Substitutions in a minibinder against a Bacillota phosphoesterase

The target was a phosphoesterase from Bacillota, possibly a single domain of the protein. The site consisted of an exposed β-strand edge, neighbouring strands and loops, and part of a helix.

Target sequence: MKIRLGVVGDIHGNYRGLKQAVREMGRIETLLFTGDGYREISRLQDETDIDIDFRIEGVVGNCDFCSLFPTEQILCFGRYRVLLTHGHLYGVKSDLTRLGMVGREQKADLVVFGHTHEALCDDWYEVKLFNPGSLSAERSYRGPSYGIIEISDAGINPVINRL

Starting minibinder, 81 residues: MRLEETYVQRLRLPSGAVIERRPRYDADARERPPRSARELLRLFEALSRPFIRRAARRGLEFEFVFRVNLGGEDLESEYSR

Predicted structure:
Amino acid sequence: MKIRLGVVGDIHGNYRGLKQAVREMGRIETLLFTGDGYREISRLQDETDIDIDFRIEGVVGNCDFCSLFPTEQILCFGRYRVLLTHGHLYGVKSDLTRLGMVGREQKADLVVFGHTHEALCDDWYEVKLFNPGSLSAERSYRGPSYGIIEISDAGINPVINRL
Amino acid sequence: MRLEETYVQRLRLPSGAVIERRPRYDADARERPPRSARELLRLFEALSRPFIRRAARRGLEFEFVFRVNLGGEDLESEYSR
């Protein structure tokens, strides 16, 4: 089994950046959306300049209005469990302790989150914590970024790419 | 009010991968959480409609198993395209 996921979040109006990120990702099975950009994600689904041939799974962020996405979700890709959440419910701007604990409680291999606008790939005991950063040039720490997650029989491997 | 909802959606992609999702909704969120299996199905259809249209054009098969626990009742339905 081999699955490639894109990850974006905290888009904050940068639709052009979203389109560029999707183009740079190449072939993906699913785009994960960490929240704060529902309008841009909705617009993308009607886009004609890009062939959108992947599913989008997302969560509602603290700045989203009228989002149809859930507050958080568990996504299973084969044996790998991914907790997708915006992070605002777990105080991630202060520290990652609660997020890590929830990841362990849910038996997640990977927690994908946003909210801080800070790209991050780190470990909390056996759980990987991954933030793709923000697509907003004005709001991103160290510039706009997105994520790629490679999943295979060998493991689950997130990486950060800069726009 | 907080709804506890568990449902499993199973999609078979051309790669052979199977995706399962288990969403959670928070009653304290700014958005009204779904209150019935019918509302969850409508939300699923709305979120999935672009993918389903593209999947149909490309001949992808998929199967959704939808299970809802509302007020202590377990409801299960199956949805496939």
């Amino acid at each position: 089994m081999k699955i490639r996921l894109g990850v974006v979040g905290d888009i904050h109006g940068n639709y052009r950046g979203l389109k560029q990120a999707v183009r740079e990702m190449g072939r993906i099975e699913t785009l994960l959306f960490t929240g704060d950009g529902y309008r841009e994600i909705s617009r993308l689904q009607d886009e004609t300049d890009i062939d959108i041939d992947f599913r989008i799974e997302g969560v509602v962020g603290n700045c989203d209005f009228c989002s149809l996405f859930p507050t958080e979700q568990i996504l299973c890709f084969g044996r790998y469990r991914v907790l997708l959440t915006h992070g605002h419910l777990y105080g991630v701007k202060s520290d990652l302790t609660r997020l890590g604990m929830v990841g362990r409680e849910q038996k997640a291999d990977l927690v994908v989150f946003g909210h801080t606008h800070e790209a991050l790939c780190d470990d909390w005991y056996e759980v990987k914590l991954f933030n793709p950063g923000s697509l907003s040039a004005e709001r991103s720490y160290r510039g706009p970024s997105y994520g790629i997650i490679e999943i295979s029989d060998a493991g689950i491997n997130p990486v950060i790419n800069r726009l | 009010m907080r709804l506890e909802e568990t449902y499993v959606q199973r999609l078979r992609l051309p790669s052979g991968a199977v995706i399962e999702r288990r969403p959670r909704y928070d009653a304290d969120a700014r958005e009204r959480p779904p209150r019935s299996a019918r509302e969850l199905l409508r939300l699923f259809e709305a979120l999935s409609r672009p993918f389903i249209r593209r999947a149909a054009r490309r001949g992808l098969e998929f199967e959704f198993v939808f299970r809802v626990n509302l007020g202590g009742e377990d409801l299960e339905s199956e949805y496939s395209r």

All structures and outcomes here were computed, so experiments might show something different. At the start, the binder's second strand paired through its backbone with the target strand from Thr71 to Cys76, while its first helix lay against target Leu68, Phe69 and Ile52 to Arg55. Each trial modified the best design so far, the incumbent, and was compared with it.

With R21Q/P23A in place, the binder of trial 1 was predicted to underperform the incumbent. Both positions were on the pairing strand. Binder Arg21 had made a salt bridge with target Glu57 and a hydrogen bond with Gln73, while binder Pro23 had rested on target Pro70. Glutamine lacks the charge and alanine the ring, but the variant could not be placed reliably, and neither substitution could be blamed individually.

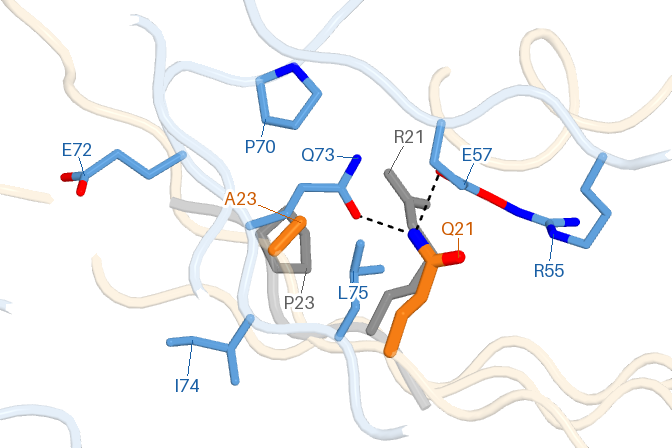
R21Q/P23A near target Glu57, Pro70 and Gln73, with old side chains gray, new ones orange and target residues blue. Here and below, any dashes link polar atoms that lie close in one sampled model; the text goes by what most predictions agree on, which may be fewer bonds.

According to the structural model, Y25E/R30A in trial 2 greatly decreased binding. In the loop after the pairing strand, binder Tyr25 had packed against target Pro70, and binder Arg30 had hydrogen bonded to the backbone of target Gly61, Asn62 and Asp64. The new pose was uncertain. Trading an aromatic ring for a carboxylate, or removing the hydrogen bond donor, could each have contributed.

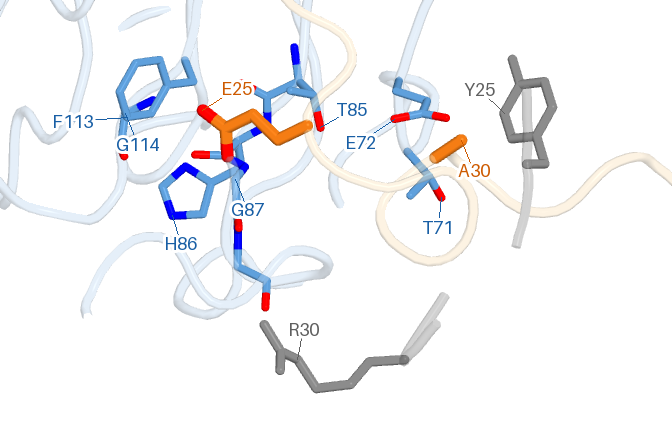
Y25E/R30A laid onto the earlier design's pose, near target Thr71, Glu72 and His88.

Predicted affinity after R21Q/R54F, trial 3, stood below that of the incumbent. Besides changing binder Arg21 again, this replaced Arg54 on the first helix, which had donated hydrogen bonds to the backbone of target Ile52 and Phe54. A phenylalanine side chain cannot do that, although no dependable structure showed what it did instead.

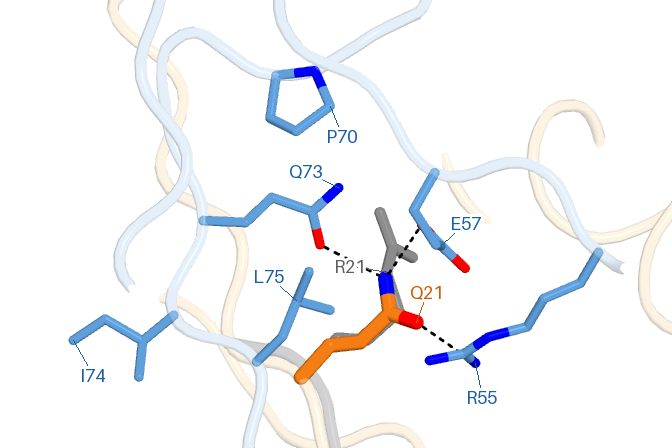
R21Q with target Arg55, Glu57 and Gln73.

In trial 4, the modelled S15D/Y25F/E31R variant seemed to bind less strongly than the incumbent. These were all binder loop positions: Ser15 had hydrogen bonded to target Glu29, Tyr25 had touched target Pro70, and Glu31 had lain against target Cys66. An aspartate beside Glu29 might have been repelled, but with three changes and an unresolved pose, that remained a guess.

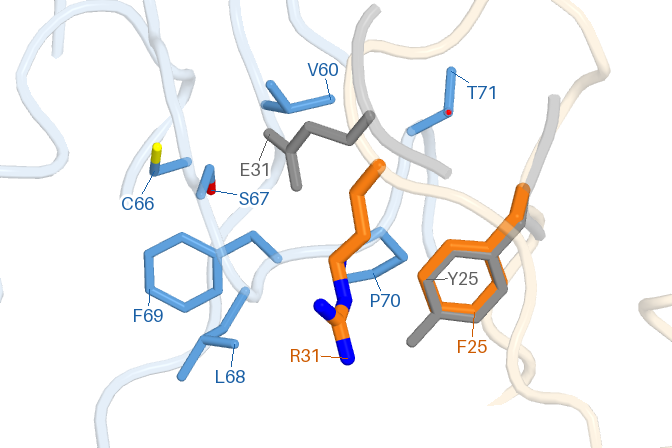
Y25F and E31R with target Cys66, Ser67 and Pro70.

Carrying A17E, the design in trial 5 was predicted to be a stronger binder, and it became the incumbent. Binder Ala17, on the pairing strand, had packed against target Ile3, whereas the longer glutamate reached target Met1. Elsewhere, binder Met1 gained contact with target Leu89, and binder Leu3 with target Thr71 and Glu72, while binder Ser15 and Arg54 lost their contacts with target Glu29 and Ile52 respectively. The benefit belonged to this one substitution, but could have come from its extra reach or from the wider rearrangement.

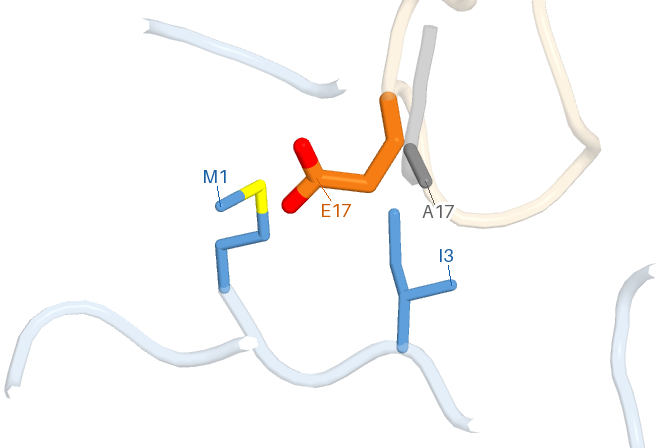
A17E with target Met1 and Ile3.

As for A29L/L43E/L47M in trial 6, the computed binding was far looser. Binder Ala29, in the loop, had only grazed target Thr71. On the helix, however, Leu43 and Leu47 had both covered target Leu68, with Leu47 also reaching target Phe69. No convincing pose emerged. Putting a charged glutamate against that hydrophobic patch was a plausible cause, though it was not tested alone.

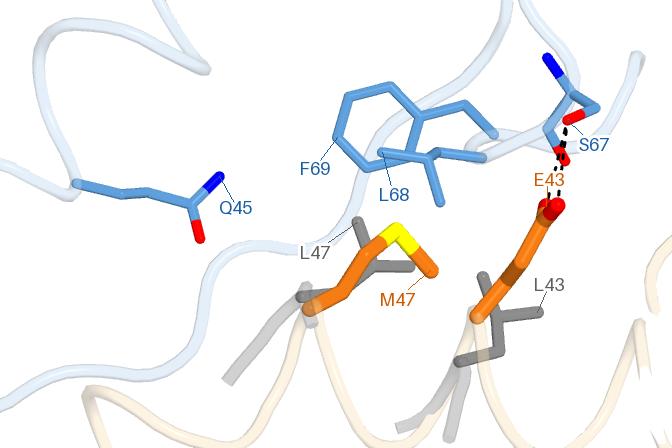
L43E and L47M with target Leu68 and Phe69.

With I19Y/R21S in place, the binder of trial 7 was predicted to outbind the incumbent by a large margin, and both substitutions were kept. On the pairing strand, binder Ile19 had touched only target Phe77. Tyrosine retained that contact, added packing against target Leu75 and Glu57, and hydrogen bonded to Glu57. Binder Ser21 gave up the arginine's salt bridge to Glu57 but preserved a hydrogen bond to target Gln73.

The pose also shifted. Binder Ser15 regained target Glu29, binder Pro23 met target Gln73, and binder Ser48 bonded to target Arg55, while the new contacts of binder Met1 and Leu3 disappeared. Since positions 19 and 21 lay on the same face of the strand, the small serine may have made room for tyrosine to take over Glu57. The salt bridge was evidently dispensable in this combination.

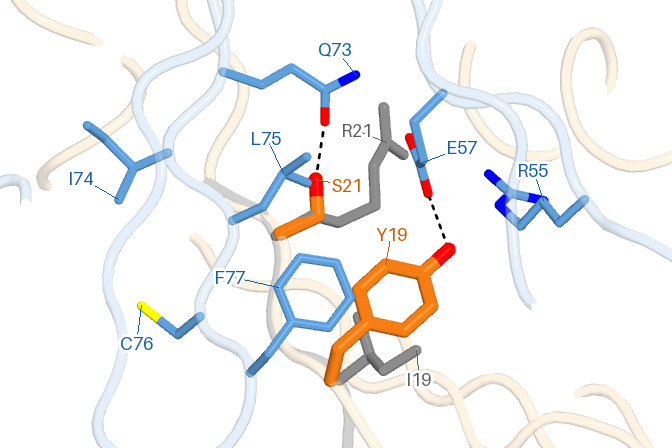
I19Y/R21S with target Glu57, Gln73, Leu75 and Phe77.

The model indicated that R30Y/R54E/R58N, trial 8, sharply decreased binding. Binder Arg30 no longer had a stable partner by then. On the helix, Arg54 had been bonding to the backbone of target Gln45, Ile52 and Phe54, and binder Arg58 had formed a salt bridge with target Asp51. The variant had no trustworthy pose, but removing two positive charges and adding a negative one probably suited those carbonyls and that aspartate poorly.

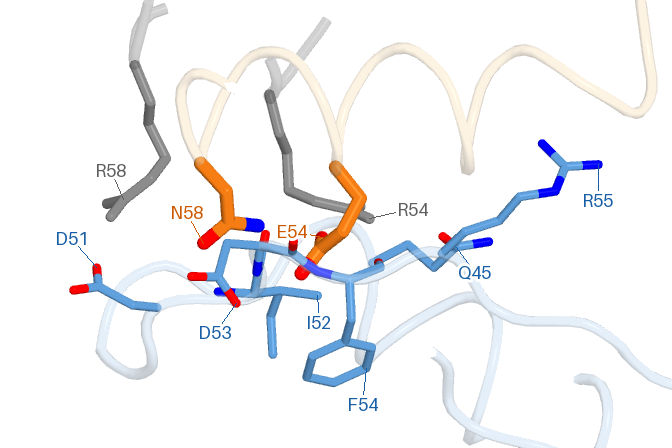
R54E and R58N laid onto the earlier design's pose, near target Gln45, Asp51, Ile52 and Phe54.

Computed affinity after P33R, trial 9, fell far below the incumbent's. Neither proline nor arginine at this binder loop position made lasting contact with the target, so direct contacts did not explain the result. The pose moved, restoring the contacts of binder Met1 and Leu3 but losing the bond from Ser15 to target Glu29, the packing of Asp26 on target Thr71 and that of Leu47 on target Leu68. Proline's rigidity may have held the loop in a useful shape.

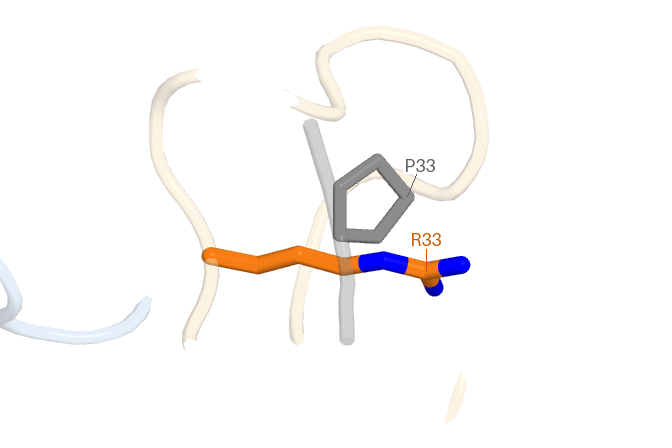
P33R, with no target residue close enough to be drawn.

The Y19I/P50A/F64S variant of trial 10 seemed, in the prediction, to bind much less strongly. It removed the binder tyrosine that bonded to target Glu57, the helix proline that lay against target Gln45, and the third-strand phenylalanine that packed against target Arg55. All three replacements were smaller, suggesting lost packing, but the new complex was too uncertain to confirm it.

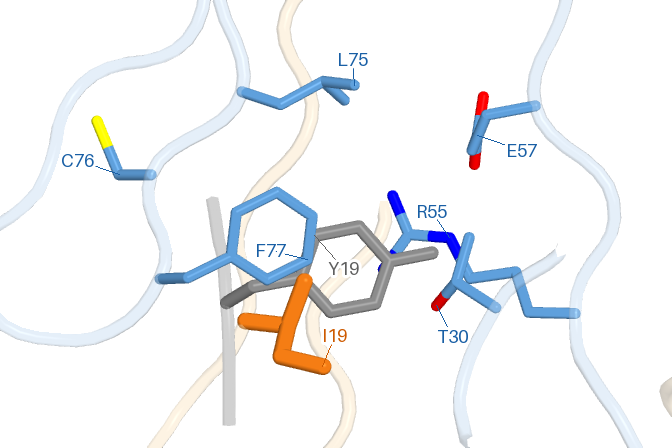
Y19I with target Glu57, Leu75 and Phe77.

Carrying A29S/R30M/R54Y, the design in trial 11 was expected to be a much weaker binder. Binder Ala29 and Arg30 had offered little direct contact, so suspicion fell on Arg54. A tyrosine hydroxyl cannot serve several backbone carbonyls as a guanidinium group can. The variant's placement was unreliable, and effects on the loop could not be excluded.

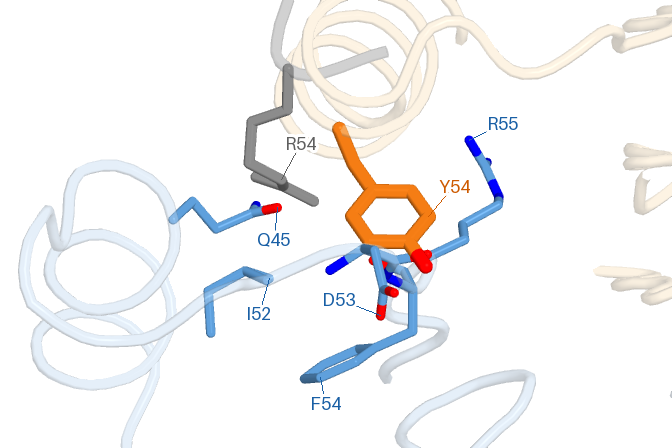
R54Y laid onto the earlier design's pose, near target Gln45, Ile52 and Phe54.

As for A27Y/E31R/A46R in trial 12, predicted binding was tighter, and all three passed into the new incumbent. Binder Glu31 had by then no steady partner, whereas Arg31 hydrogen bonded to the backbone of target Ser67. On the helix, Ala46 had scarcely reached target Leu68, and Arg46 packed against it, presumably helped by its long aliphatic stem. Binder position 27 made no consistent contact before or after. The individual contributions were not separated, and E31R had also been part of the unsuccessful trial 4, a reminder that a group's result need not apply to each member.

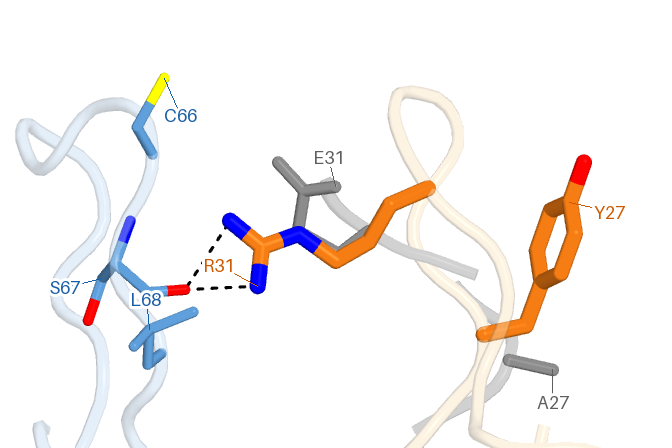
A27Y and E31R with target Cys66, Ser67 and Leu68.

With R54F alone, the binder of trial 13 was predicted to underperform the incumbent badly. Binder Arg54 had bonded to the backbone of target Gln45, Ile52 and Phe54 and to the Gln45 side chain, while packing against Ile52. With phenylalanine, no credible pose was found. This isolated the importance of the position and suggested that hydrophobic bulk could not replace those hydrogen bonds, consistent with the earlier variants carrying phenylalanine, glutamate or tyrosine there.

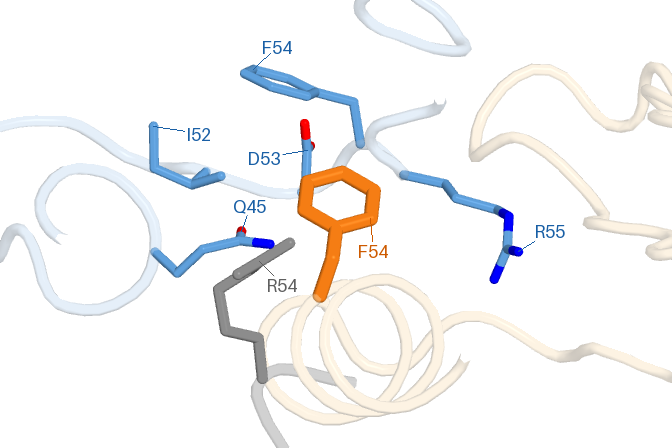
R54F laid onto the earlier design's pose, near target Gln45, Ile52 and Phe54.

According to the model, L13F/F51I/R53V in trial 14 greatly reduced binding. Binder Leu13, on the first strand, had touched target Glu29. On the helix, Phe51 had lain against target Phe54 and Arg55, while binder Arg53 had only brushed target Asp46. Losing the aromatic face may have mattered, as may adding two β-branched residues to a helix, but the variant's contacts could not be established.

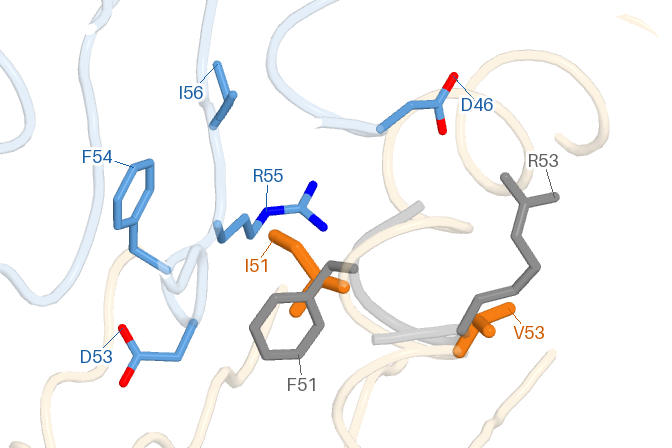
F51I and R53V laid onto the earlier design's pose, near target Asp46, Phe54 and Arg55.

Modelled affinity after V18L/Y19L/Y25I, trial 15, stood far below that of the incumbent. Binder position 18 remained marginal to the interface. Leu19 still packed against target Glu57 and Phe77, and touched Leu75, but lacked the hydrogen bonds Tyr19 had been making to target Thr30 and Glu57. Binder Ile25 kept target Pro70, but lost Tyr25's packing on target Phe69 and its bond to the Leu68 backbone. Nonpolar contact alone was apparently insufficient at one or both tyrosine positions.

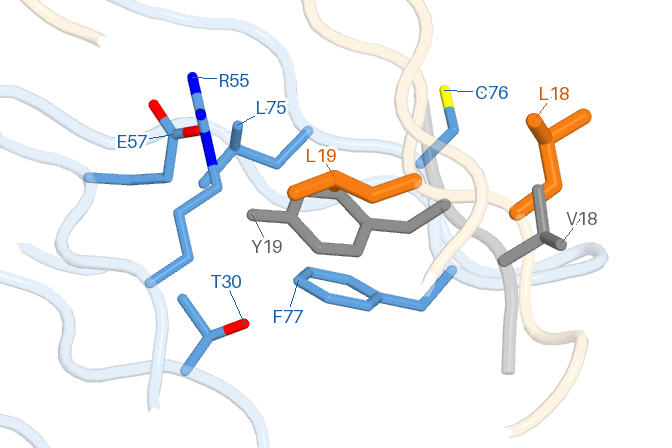
V18L and Y19L with target Thr30, Glu57, Leu75 and Phe77.

In trial 16, the Y25M/R31I variant seemed by computation to bind much less strongly. Binder Met25, like isoleucine, retained only target Pro70, and binder Ile31 merely skimmed target Ser67 without bonding to it. Binder Tyr19 gained a hydrogen bond to target Arg55, but binder Gln9 lost one to that residue, and binder Arg54 lost one to the target Gln45 side chain. The binder loop had probably benefited from side chains able to bond to the target's backbone.

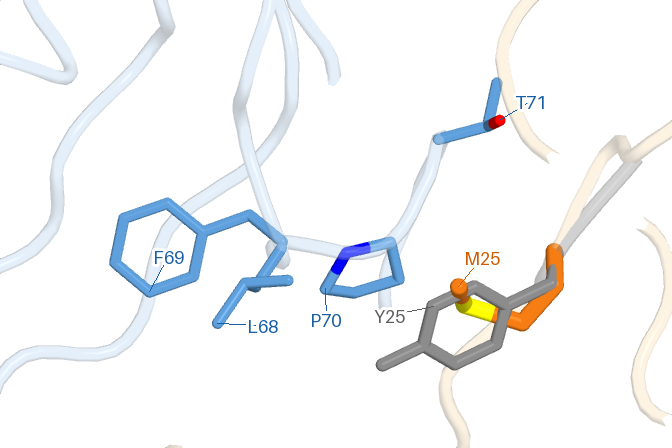
Y25M with target Leu68, Phe69 and Pro70.

The best design overall came from trial 12. It carried A17E/I19Y/R21S/A27Y/E31R/A46R and was predicted to bind far better than the start, with a confidently modelled interface.

Final sequence: MRLEETYVQRLRLPSGEVYESRPRYDYDARRRPPRSARELLRLFERLSRPFIRRAARRGLEFEFVFRVNLGGEDLESEYSR

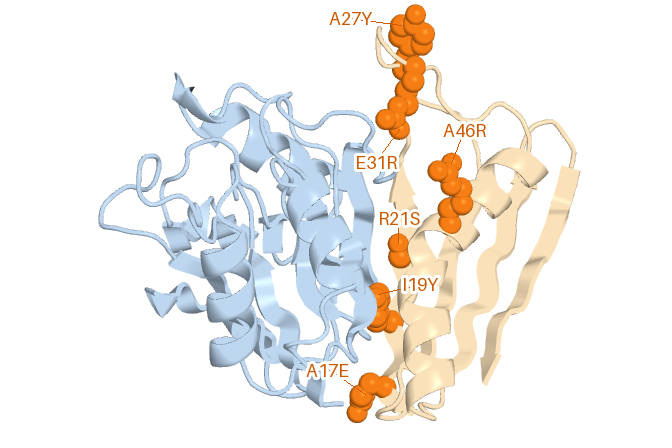
The whole final complex, with the target pale blue, the binder pale orange and side chains that differ from the start as orange spheres.

The predictions favored a binder whose residues 20 to 24 paired with the target's exposed strand, flanked by side chains that both packed and hydrogen bonded. On the binder strand, that meant glutamate at 17 and tyrosine at 19 together with a small polar serine at 21. In the loop, it meant Tyr25 and Arg31 reaching the target backbone. On the helix, arginine at 54 had the clearest support, while grouped substitutions pointed to leucines at 43 and 47 and a long side chain at 46 near target Leu68, an aromatic at 51 and a positive charge at 58.

The predictions disfavored replacing binder Arg54 with aromatic or acidic residues, exchanging the interface tyrosines for aliphatic ones and, more tentatively, placing an acid against target Leu68. They also favored keeping binder Pro33, even though it had no steady contact with the target.